An arginine in a loop of the target is the landmark of this site, held in the starting antibody by both the heavy and light chains. Nearby helices offer a patch of leucines and isoleucine edged with glutamates. The target is a Planctomycetota bacterium protein containing a type II secretion system GspE N-terminal domain, and the binder is an antibody Fv.

Target: MTTRAPRMKFGQIAIMLGFVDEEQLDEALRVQRETSARGGRHKLLGLVMLELGMIDNAALIEILKRYEELESSVDETL

Starting design: VH: QVQLVQSGAEVKKPGASVKVSCKASGYTSTNIGVVWVRQAPGQGLEWMGDLTDDGDQKFYSENFKGRVTMTRDTSTSTVYMELSSLRSEDTAVYYCARIYPIRHIIDHWGQGTLVTVSS VL: DIQMTQSPSSLSASVGDRVTITCQASQDIFFQLSWYQQKPGKAPKLLIYYAKNLADGVPSRFSGSGSGQDYTLTISSLQPEDFATYYCLQTYGDSYTFGQGTKLEIK

Here is the predicted structure of the unmutated complex.
């Protein structure tokens, strides 16, 4: 489901924090994939979820901050 | 400490080209996203384009379409912006800045490169 | 392209004043709006991202608000070091757009 199996991804964190369920995540991933297939700038999953009304801006920021915390605790290269 | 260091000031004649370099250091990846922004004397900031960290997407402002080329040399962690067919109106400071991969925000700016175009 | 209309283009204020600067987008940009501060001869510095999130090391007197097409930067109590030009930037579209800037002068 994610390209980085040993680490939690944005979508997994969004579910863990209770902002979306698996069905919503699947829909957001489908929309992201369809948007990319049409060309233009790749949209981040969080922006897709925001546009679809699944999360609000505060939730987006909370997920992003948790994602950065988890990446920092696993990836120590700076 | 992460840094973006740009090449030095340039003086060019109209019709020439300029290629500005932006070298990244202190990053763990050699393939960072970079945005280019210019500022003419006494004027505001103008987005020129960006080269994303996913390797191959390039976006150019329509105001520069056909005159701007951005390239990357991953072996040296350097991104280049080339502006061709220079005019006096292209006199400006040219900045590069990092696009952060997770938050996709623009921060950590280079020091700027003054390009002066005069006949 | 998404147009960004920033106002005012300049303003003078005294130390301790509350200052607001606005940006209006030509369409909904879904909070994809950042605020930058630029001092003469220096590169821009990020203040606010995602409309209201304070960047690291930025004093809490800076705040951002807004949604949809309308966004605001507020300095709650102006300090002498806040003399600068301020820019908004939208990053929602395929092309990015800065506001034209607001020059803030301290009386």
């Amino acid at each position: 489901m994610t390209t980085r199996a040993p680490r939690m991804k944005f979508g997994q964190i969004a579910i863990m924090l209770g902002f979306v369920d698996e069905e919503q995540l699947d829909e957001a991933l489908r929309v992201q994939r369809e948007t990319s297939a049409r060309g233009g700038r790749h949209k981040l999953l969080g922006l897709v979820m925001l546009e679809l009304g699944m999360i609000d801006n505060a939730a987006l920021i909370e997920i992003l901050k948790r994602y950065e915390e988890l990446e920092s605790s696993v990836d120590e290269t700076l | 400490q992460v840094q973006l260091v740009q090449s030095g000031a340039e003086v060019k004649k109209p019709g020439a080209s300029v290629k500005v370099s932006c070298k990244a250091s202190g990053y763990t990846s050699t393939n960072i996203g970079v945005v280019w922004v210019r500022q003419a004397p006494g004027q505001g900031l103008e987005w020129m384009g960006d080269l994303t960290d996913d390797g191959d997407q390039k976006f150019y402002s329509e105001n520069f379409k056909g005159r701007v080329t951005m390239t990357r040399d991953t072996s040296t962690s350097t991104v280049y912006m080339e502006l061709s067919s220079l005019r006096s109106e292209d006199t400006a400071v040219y900045y590069c800045a990092r696009i952060y991969p997770i938050r996709h925000i623009i921060d950590h700016w280079g020091q700027g490169t003054l390009v002066t175009v005069s006949s | 392209d998404i147009q960004m209309t920033q106002s005012p283009s300049s303003l003078s204020a005294s130390v301790g004043d509350r200052v607001t600067i606005t940006c209006q987008a030509s369409q909904d940009i879904f909070f994809q709006l950042s605020w930058y501060q630029q001092k003469p001869g220096k590169a821009p510095k990020l203040l606010i991202y995602y409309a209201k999130n304070l960047a690291d090391g930025v004093p809490s007197r800076f705040s951002g608000s807004g949604s949809g097409q309308d966004y605001t930067l507020t300095i709650s109590s102006l300090q002498p070091e806040d003399f600068a030009t301020y820019y908004c930037l939208q990053t929602y579209g395929d092309s990015y757009t800065f506001g034209q800037g607001t020059k803030l002068e301290i009386k």

All structures and binding outcomes here are computed predictions, not measurements. Numbering runs sequentially along each chain. Binder residues are labelled heavy or light, and each design is compared with the running best, initially the starting Fv.

## Design 1

Heavy Arg103Tyr/light Phe31Leu replaces a CDR-H3 salt bridge partner of target Glu68 and a CDR-L1 ring resting on target Asn57. The pair ranks far worse. The model cannot place the antibody reliably, so there are no contacts to interpret, and neither edit can be singled out.

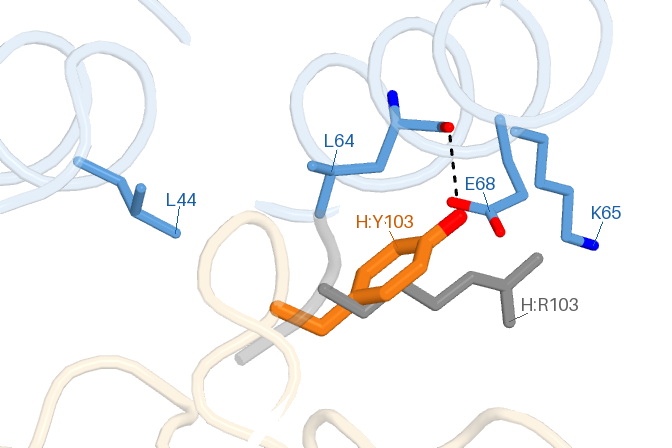
Heavy Arg103Tyr near target Leu44, Leu64, Lys65 and Glu68, with the old side chain gray, the new one orange and target residues blue. Each close-up shows one of several predicted models, with close polar atoms joined by dashes; a bond that most other predictions lack is treated as absent in the text.

## Design 2

Light Phe31Leu alone changes the ring against target Asn57. It is predicted to be damaging. Leucine touches target Leu50 and Asn57, but light Tyr92 loses target Leu47. A broad, flat ring may suit this surface better than a branched side chain.

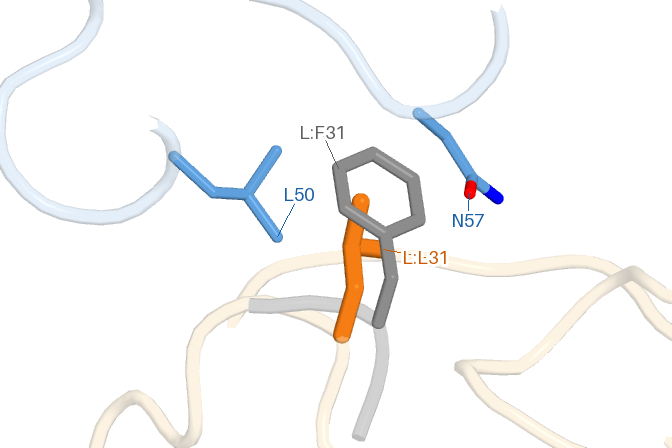
Light Phe31Leu beside target Leu50 and Asn57.

## Design 3

Heavy Tyr100Asn alters a CDR-H3 residue with no consistent target contact. The design ranks better and becomes the running best. Asparagine makes no lasting contact either, so the contacts leave the gain unexplained, though an effect on loop shape is possible.

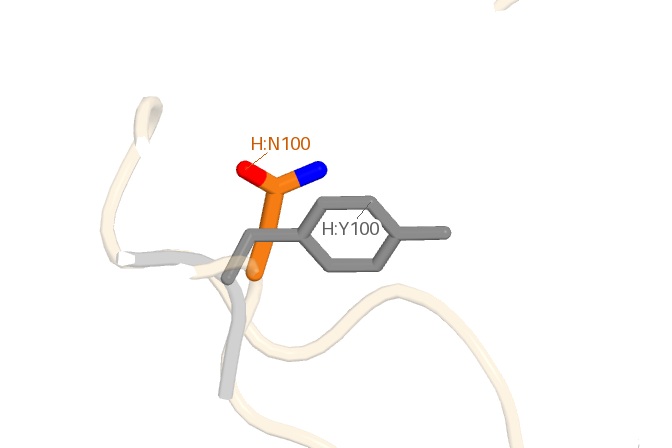
Heavy Tyr100Asn, with no target residue near enough to draw.

## Design 4

Light Phe30Leu removes a CDR-L1 ring lying against target Glu51. The modelled interface deteriorates. Leucine still meets Glu51, but despite new contacts elsewhere, light Phe31 loses target Leu50 and light Tyr92 loses target Leu47. The ring may help seat its neighbours on these leucines.

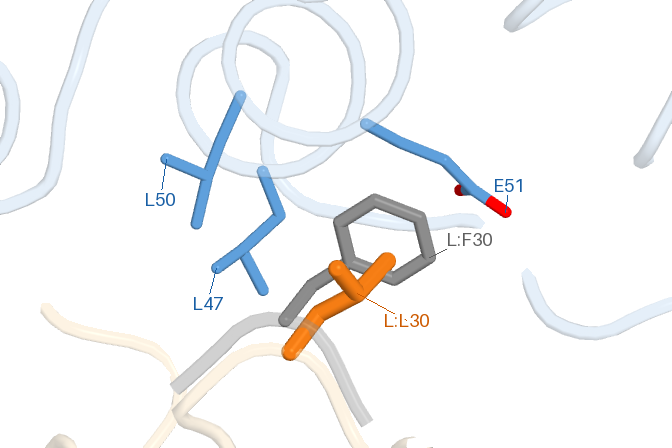
Light Phe30Leu with target Leu47, Leu50 and Glu51.

## Design 5

Heavy Ile102Asn/light Gln32Asn changes an isoleucine lying across target Tyr67, Glu68 and Glu71, and a glutamine against target Leu47. The combination is expected to reduce affinity. Heavy Asn102 trades that packing for a hydrogen bond to Glu71, while the shorter light Asn32 only grazes Leu47. Lost packing at either position could be responsible.

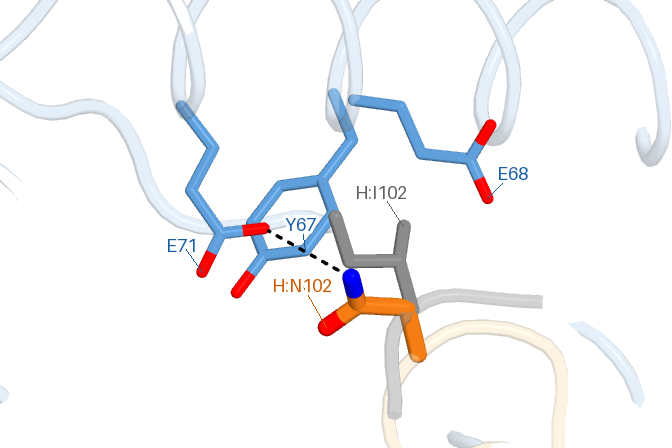
Heavy Ile102Asn facing target Tyr67, Glu68 and Glu71.

## Design 6

Heavy Gln57Thr/light Tyr96Ser edits both sides of the target's arginine loop. The CDR-H2 glutamine hydrogen bonds to the backbone of target Gly40 and His42, and the CDR-L3 tyrosine both lies against and hydrogen bonds to target Arg41. This design ranks far worse. Threonine loses hold of the loop, and serine keeps a hydrogen bond without the packing. Both replacements are probably too short, though their effects cannot be separated.

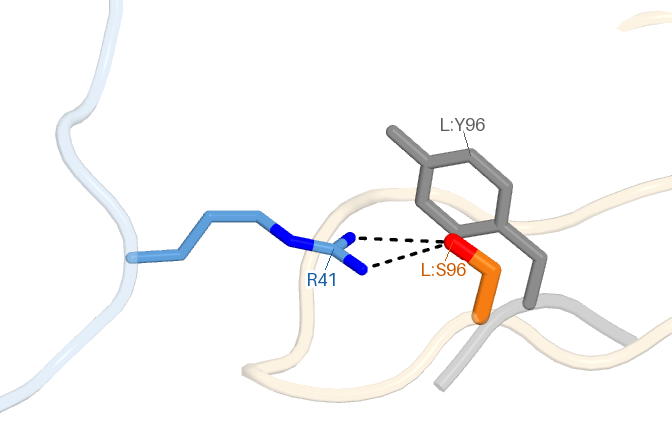
Light Tyr96Ser beside target Arg41.

## Design 7

Heavy His104Leu/light Tyr50Thr replaces a histidine on target Leu44 and a CDR-L2 tyrosine covering target Ile61 and Leu64. The modelled interface deteriorates sharply. Leucine still touches Leu44. Threonine retains Ile61 and the backbone hydrogen bond to target Asn57, but misses Leu64. Poorer coverage of the hydrophobic patch may contribute, as may losing the histidine.

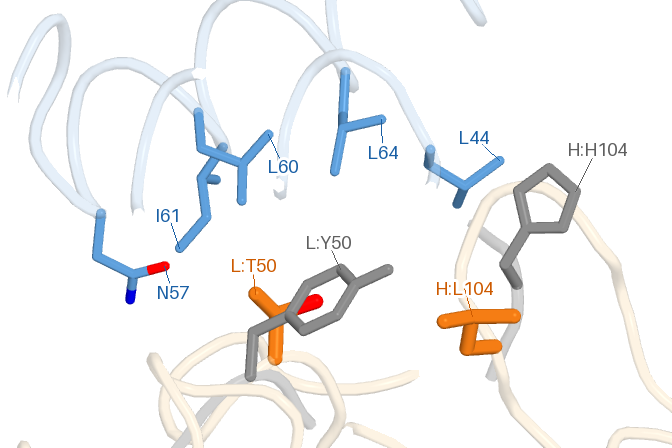
Light Tyr50Thr and heavy His104Leu with target Leu44, Asn57, Leu60, Ile61 and Leu64.

## Design 8

Heavy His104Phe changes only the ring that meets target Leu44. It is predicted to be severely damaging. Phenylalanine keeps that contact, so the contacts do not explain the drop. Histidine's smaller size or polar nitrogens may matter, even beside a hydrophobic partner.

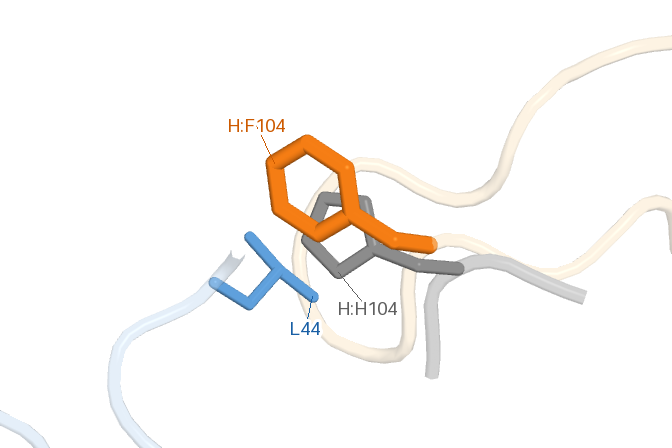
Heavy His104Phe against target Leu44.

## Design 9

Light Tyr92His swaps a CDR-L3 ring that touches target Leu47 and Glu51 and hydrogen bonds to the latter. The edit is expected to enhance affinity and joins the running best. Histidine gives up Leu47, keeps Glu51, and adds side-chain and backbone hydrogen bonds to target Lys43. Heavy Asp54 also picks up target His42. A compact ring that can both donate and accept hydrogen bonds seems well suited to bridging a lysine and a glutamate.

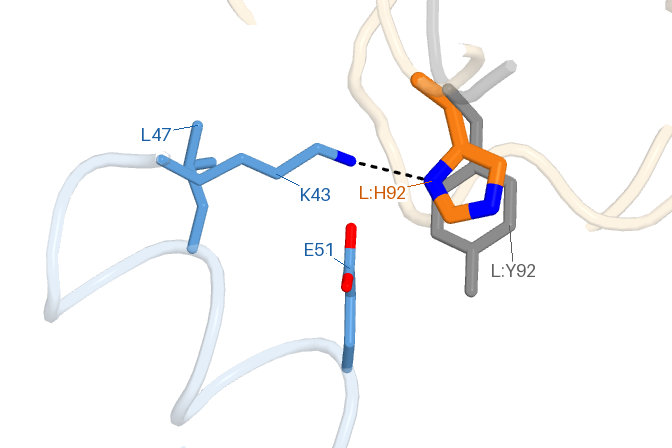
Light Tyr92His among target Lys43, Leu47 and Glu51.

## Design 10

Light Gly93Ser adds a side chain where the backbone hydrogen bonds to target Arg41. The ranking is essentially unchanged, and glycine stays. Serine only brushes Arg41 and heavy Asp54 loses target His42, while light Asp94 gains target Gly40. These shifts may offset one another.

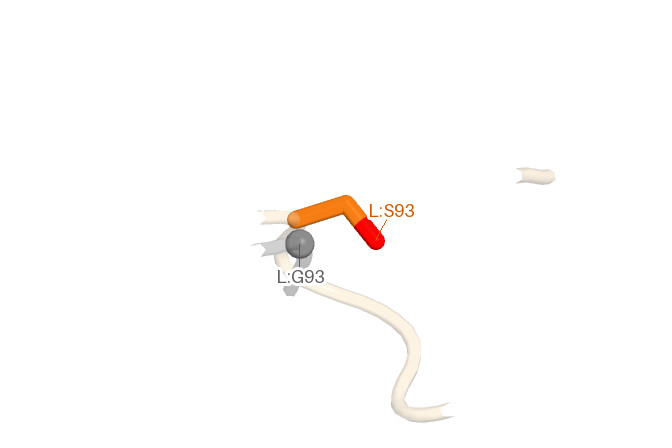
Light Gly93Ser, with no target residue within drawing range.

## Design 11

Heavy Asp54Tyr replaces a CDR-H2 residue that touches and hydrogen bonds to target His42. It is predicted to be tolerated, without displacing the running best. Tyrosine keeps the packing but not the hydrogen bond, suggesting that this bond is dispensable.

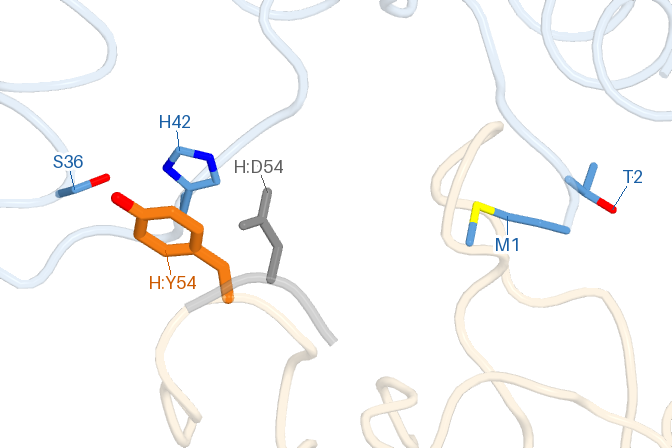
Heavy Asp54Tyr near target Met1, Thr2, Ser36 and His42.

## Design 12

Heavy Arg103Tyr/light Lys52Asp changes the arginine paired with target Glu68 and a CDR-L2 lysine that scarcely reaches target Asn57. The modelled interface improves, and both edits are carried forward. Tyrosine hydrogen bonds to Glu68 and lies against both it and target Leu64, while aspartate hydrogen bonds to Asn57. Either could supply the gain. Arg103Tyr also appeared in design 1, so its effect may depend on the edits around it.

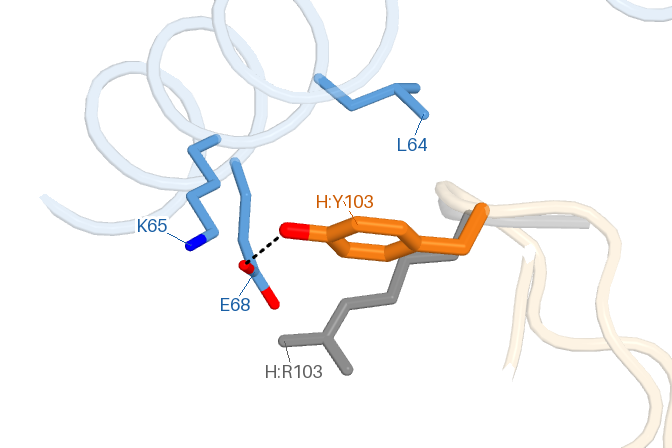
Heavy Arg103Tyr with target Leu64, Lys65 and Glu68.

## Design 13

Light Asp94Asn removes a charge from a CDR-L3 residue whose hydrogen bonds with target Arg41 involve backbone atoms. The design ranks about level, and aspartate is retained. Asparagine makes the same bonds, so geometry probably matters more than charge here.

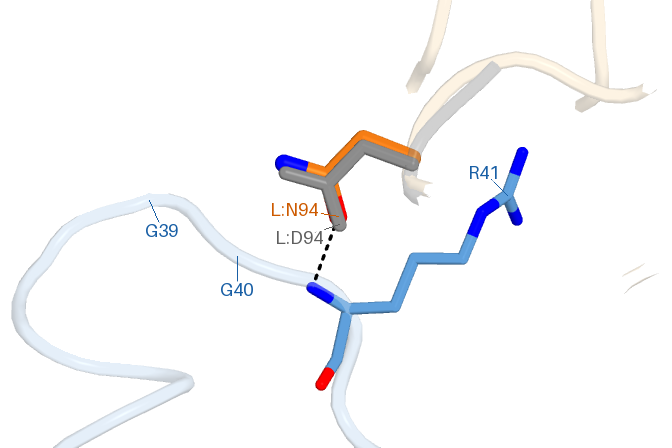
Light Asp94Asn beside target Gly39, Gly40 and Arg41.

## Design 14

Light His92Tyr/Tyr96Asp changes the histidine bridging target Lys43 and Glu51 and the tyrosine against target Arg41. Together they are predicted to be damaging. Asp96 forms a salt bridge with Arg41, but the ring packing disappears, Tyr92 lacks the Lys43 bonds, and heavy Gln57 releases the loop. Undoing design 9 could explain the decline, so the aspartate's own effect is uncertain.

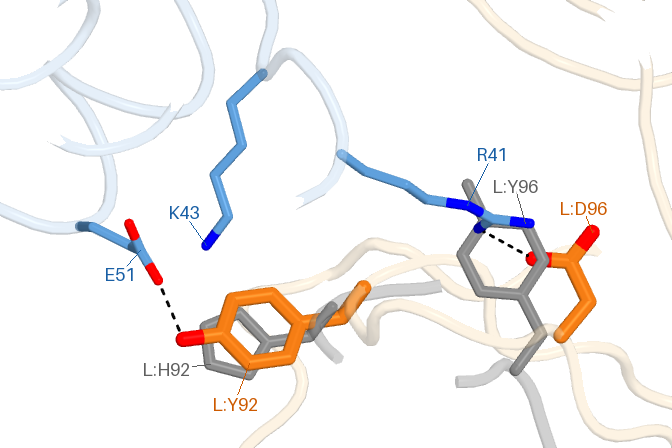
Light His92Tyr/Tyr96Asp with target Arg41, Lys43 and Glu51.

## Design 15

Heavy Ile102Thr alters the side chain now resting on target Tyr67 and Glu68. Predicted affinity holds about steady, and isoleucine stays. Threonine keeps Tyr67 and hydrogen bonds to target Glu71. Its branched shape may preserve packing that asparagine lost in design 5, although that design had a second edit.

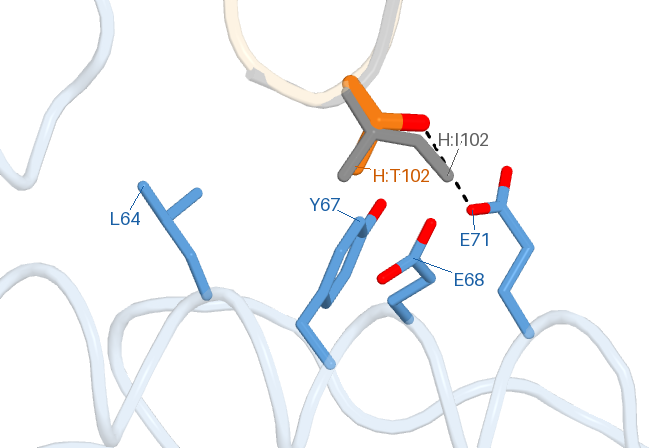
Heavy Ile102Thr near target Leu64, Tyr67, Glu68 and Glu71.

## Design 16

Heavy Thr28Ala/Asp54Asn changes a CDR-H1 residue that no longer holds a target contact and the aspartate against target His42. The pair is predicted to be tolerated but is not kept. Alanine makes no stable contact, and asparagine stays on His42, adding a hydrogen bond to its backbone. As in design 11, position 54 appears permissive.

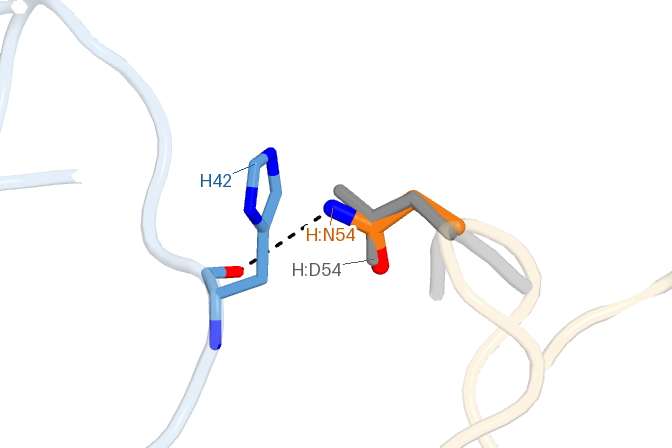
Heavy Asp54Asn beside target His42.

## Design 17

Heavy Asp50Ser removes a CDR-H2 salt bridge to target Arg41. It ranks about the same, leaving the running best in place. Serine hydrogen bonds to Arg41 instead, although light Gly93 loses its bond to that residue. With several groups surrounding the arginine, a neutral partner here may suffice.

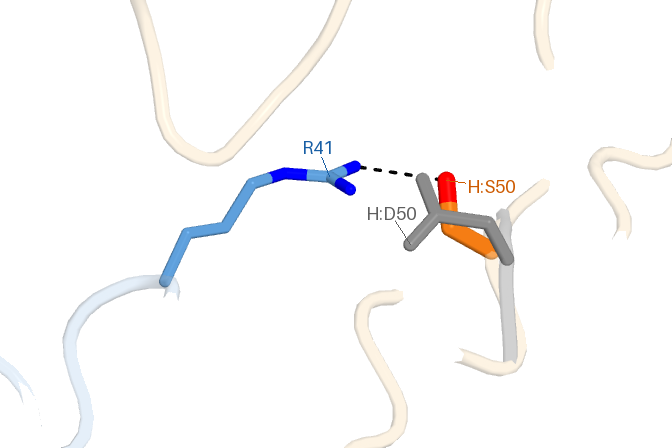
Heavy Asp50Ser facing target Arg41.

## What this target wants

The overall best is design 12, which carries heavy Tyr100Asn/Arg103Tyr and light Lys52Asp/Tyr92His. It ranks far better than the start, and its interface is confidently predicted.

Final design: VH: QVQLVQSGAEVKKPGASVKVSCKASGYTSTNIGVVWVRQAPGQGLEWMGDLTDDGDQKFYSENFKGRVTMTRDTSTSTVYMELSSLRSEDTAVYYCARINPIYHIIDHWGQGTLVTVSS VL: DIQMTQSPSSLSASVGDRVTITCQASQDIFFQLSWYQQKPGKAPKLLIYYADNLADGVPSRFSGSGSGQDYTLTISSLQPEDFATYYCLQTHGDSYTFGQGTKLEIK

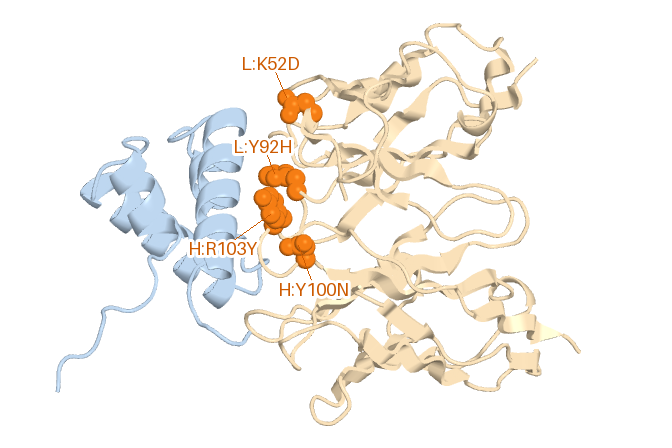
The whole final complex, with the target pale blue, the binder pale orange and side chains that differ from the start as orange spheres.

Around target Gly40 to His42, the predictions favor packing from heavy Phe59 and light Tyr96, with the long, polar heavy Gln57 reaching the backbone. Charge seems less important, since heavy 50, heavy 54 and light 94 each accept a neutral residue.

Along the helices, they favor aromatic rings at light 30, 31 and 50, histidine at light 92 between target Lys43 and Glu51, and histidine at heavy 104 against target Leu44. Heavy 102 takes isoleucine or threonine. Heavy Tyr103 and light Asp52 are supported as a pair, and heavy Asn100 helps without a direct contact.

The changes to avoid, on these predictions, are leucine at light 30 or 31, phenylalanine at heavy 104, and shortening heavy Gln57 and light Tyr96 together. The paired edits that strip packing from the helices also fare poorly, even when a hydrogen bond is kept or gained.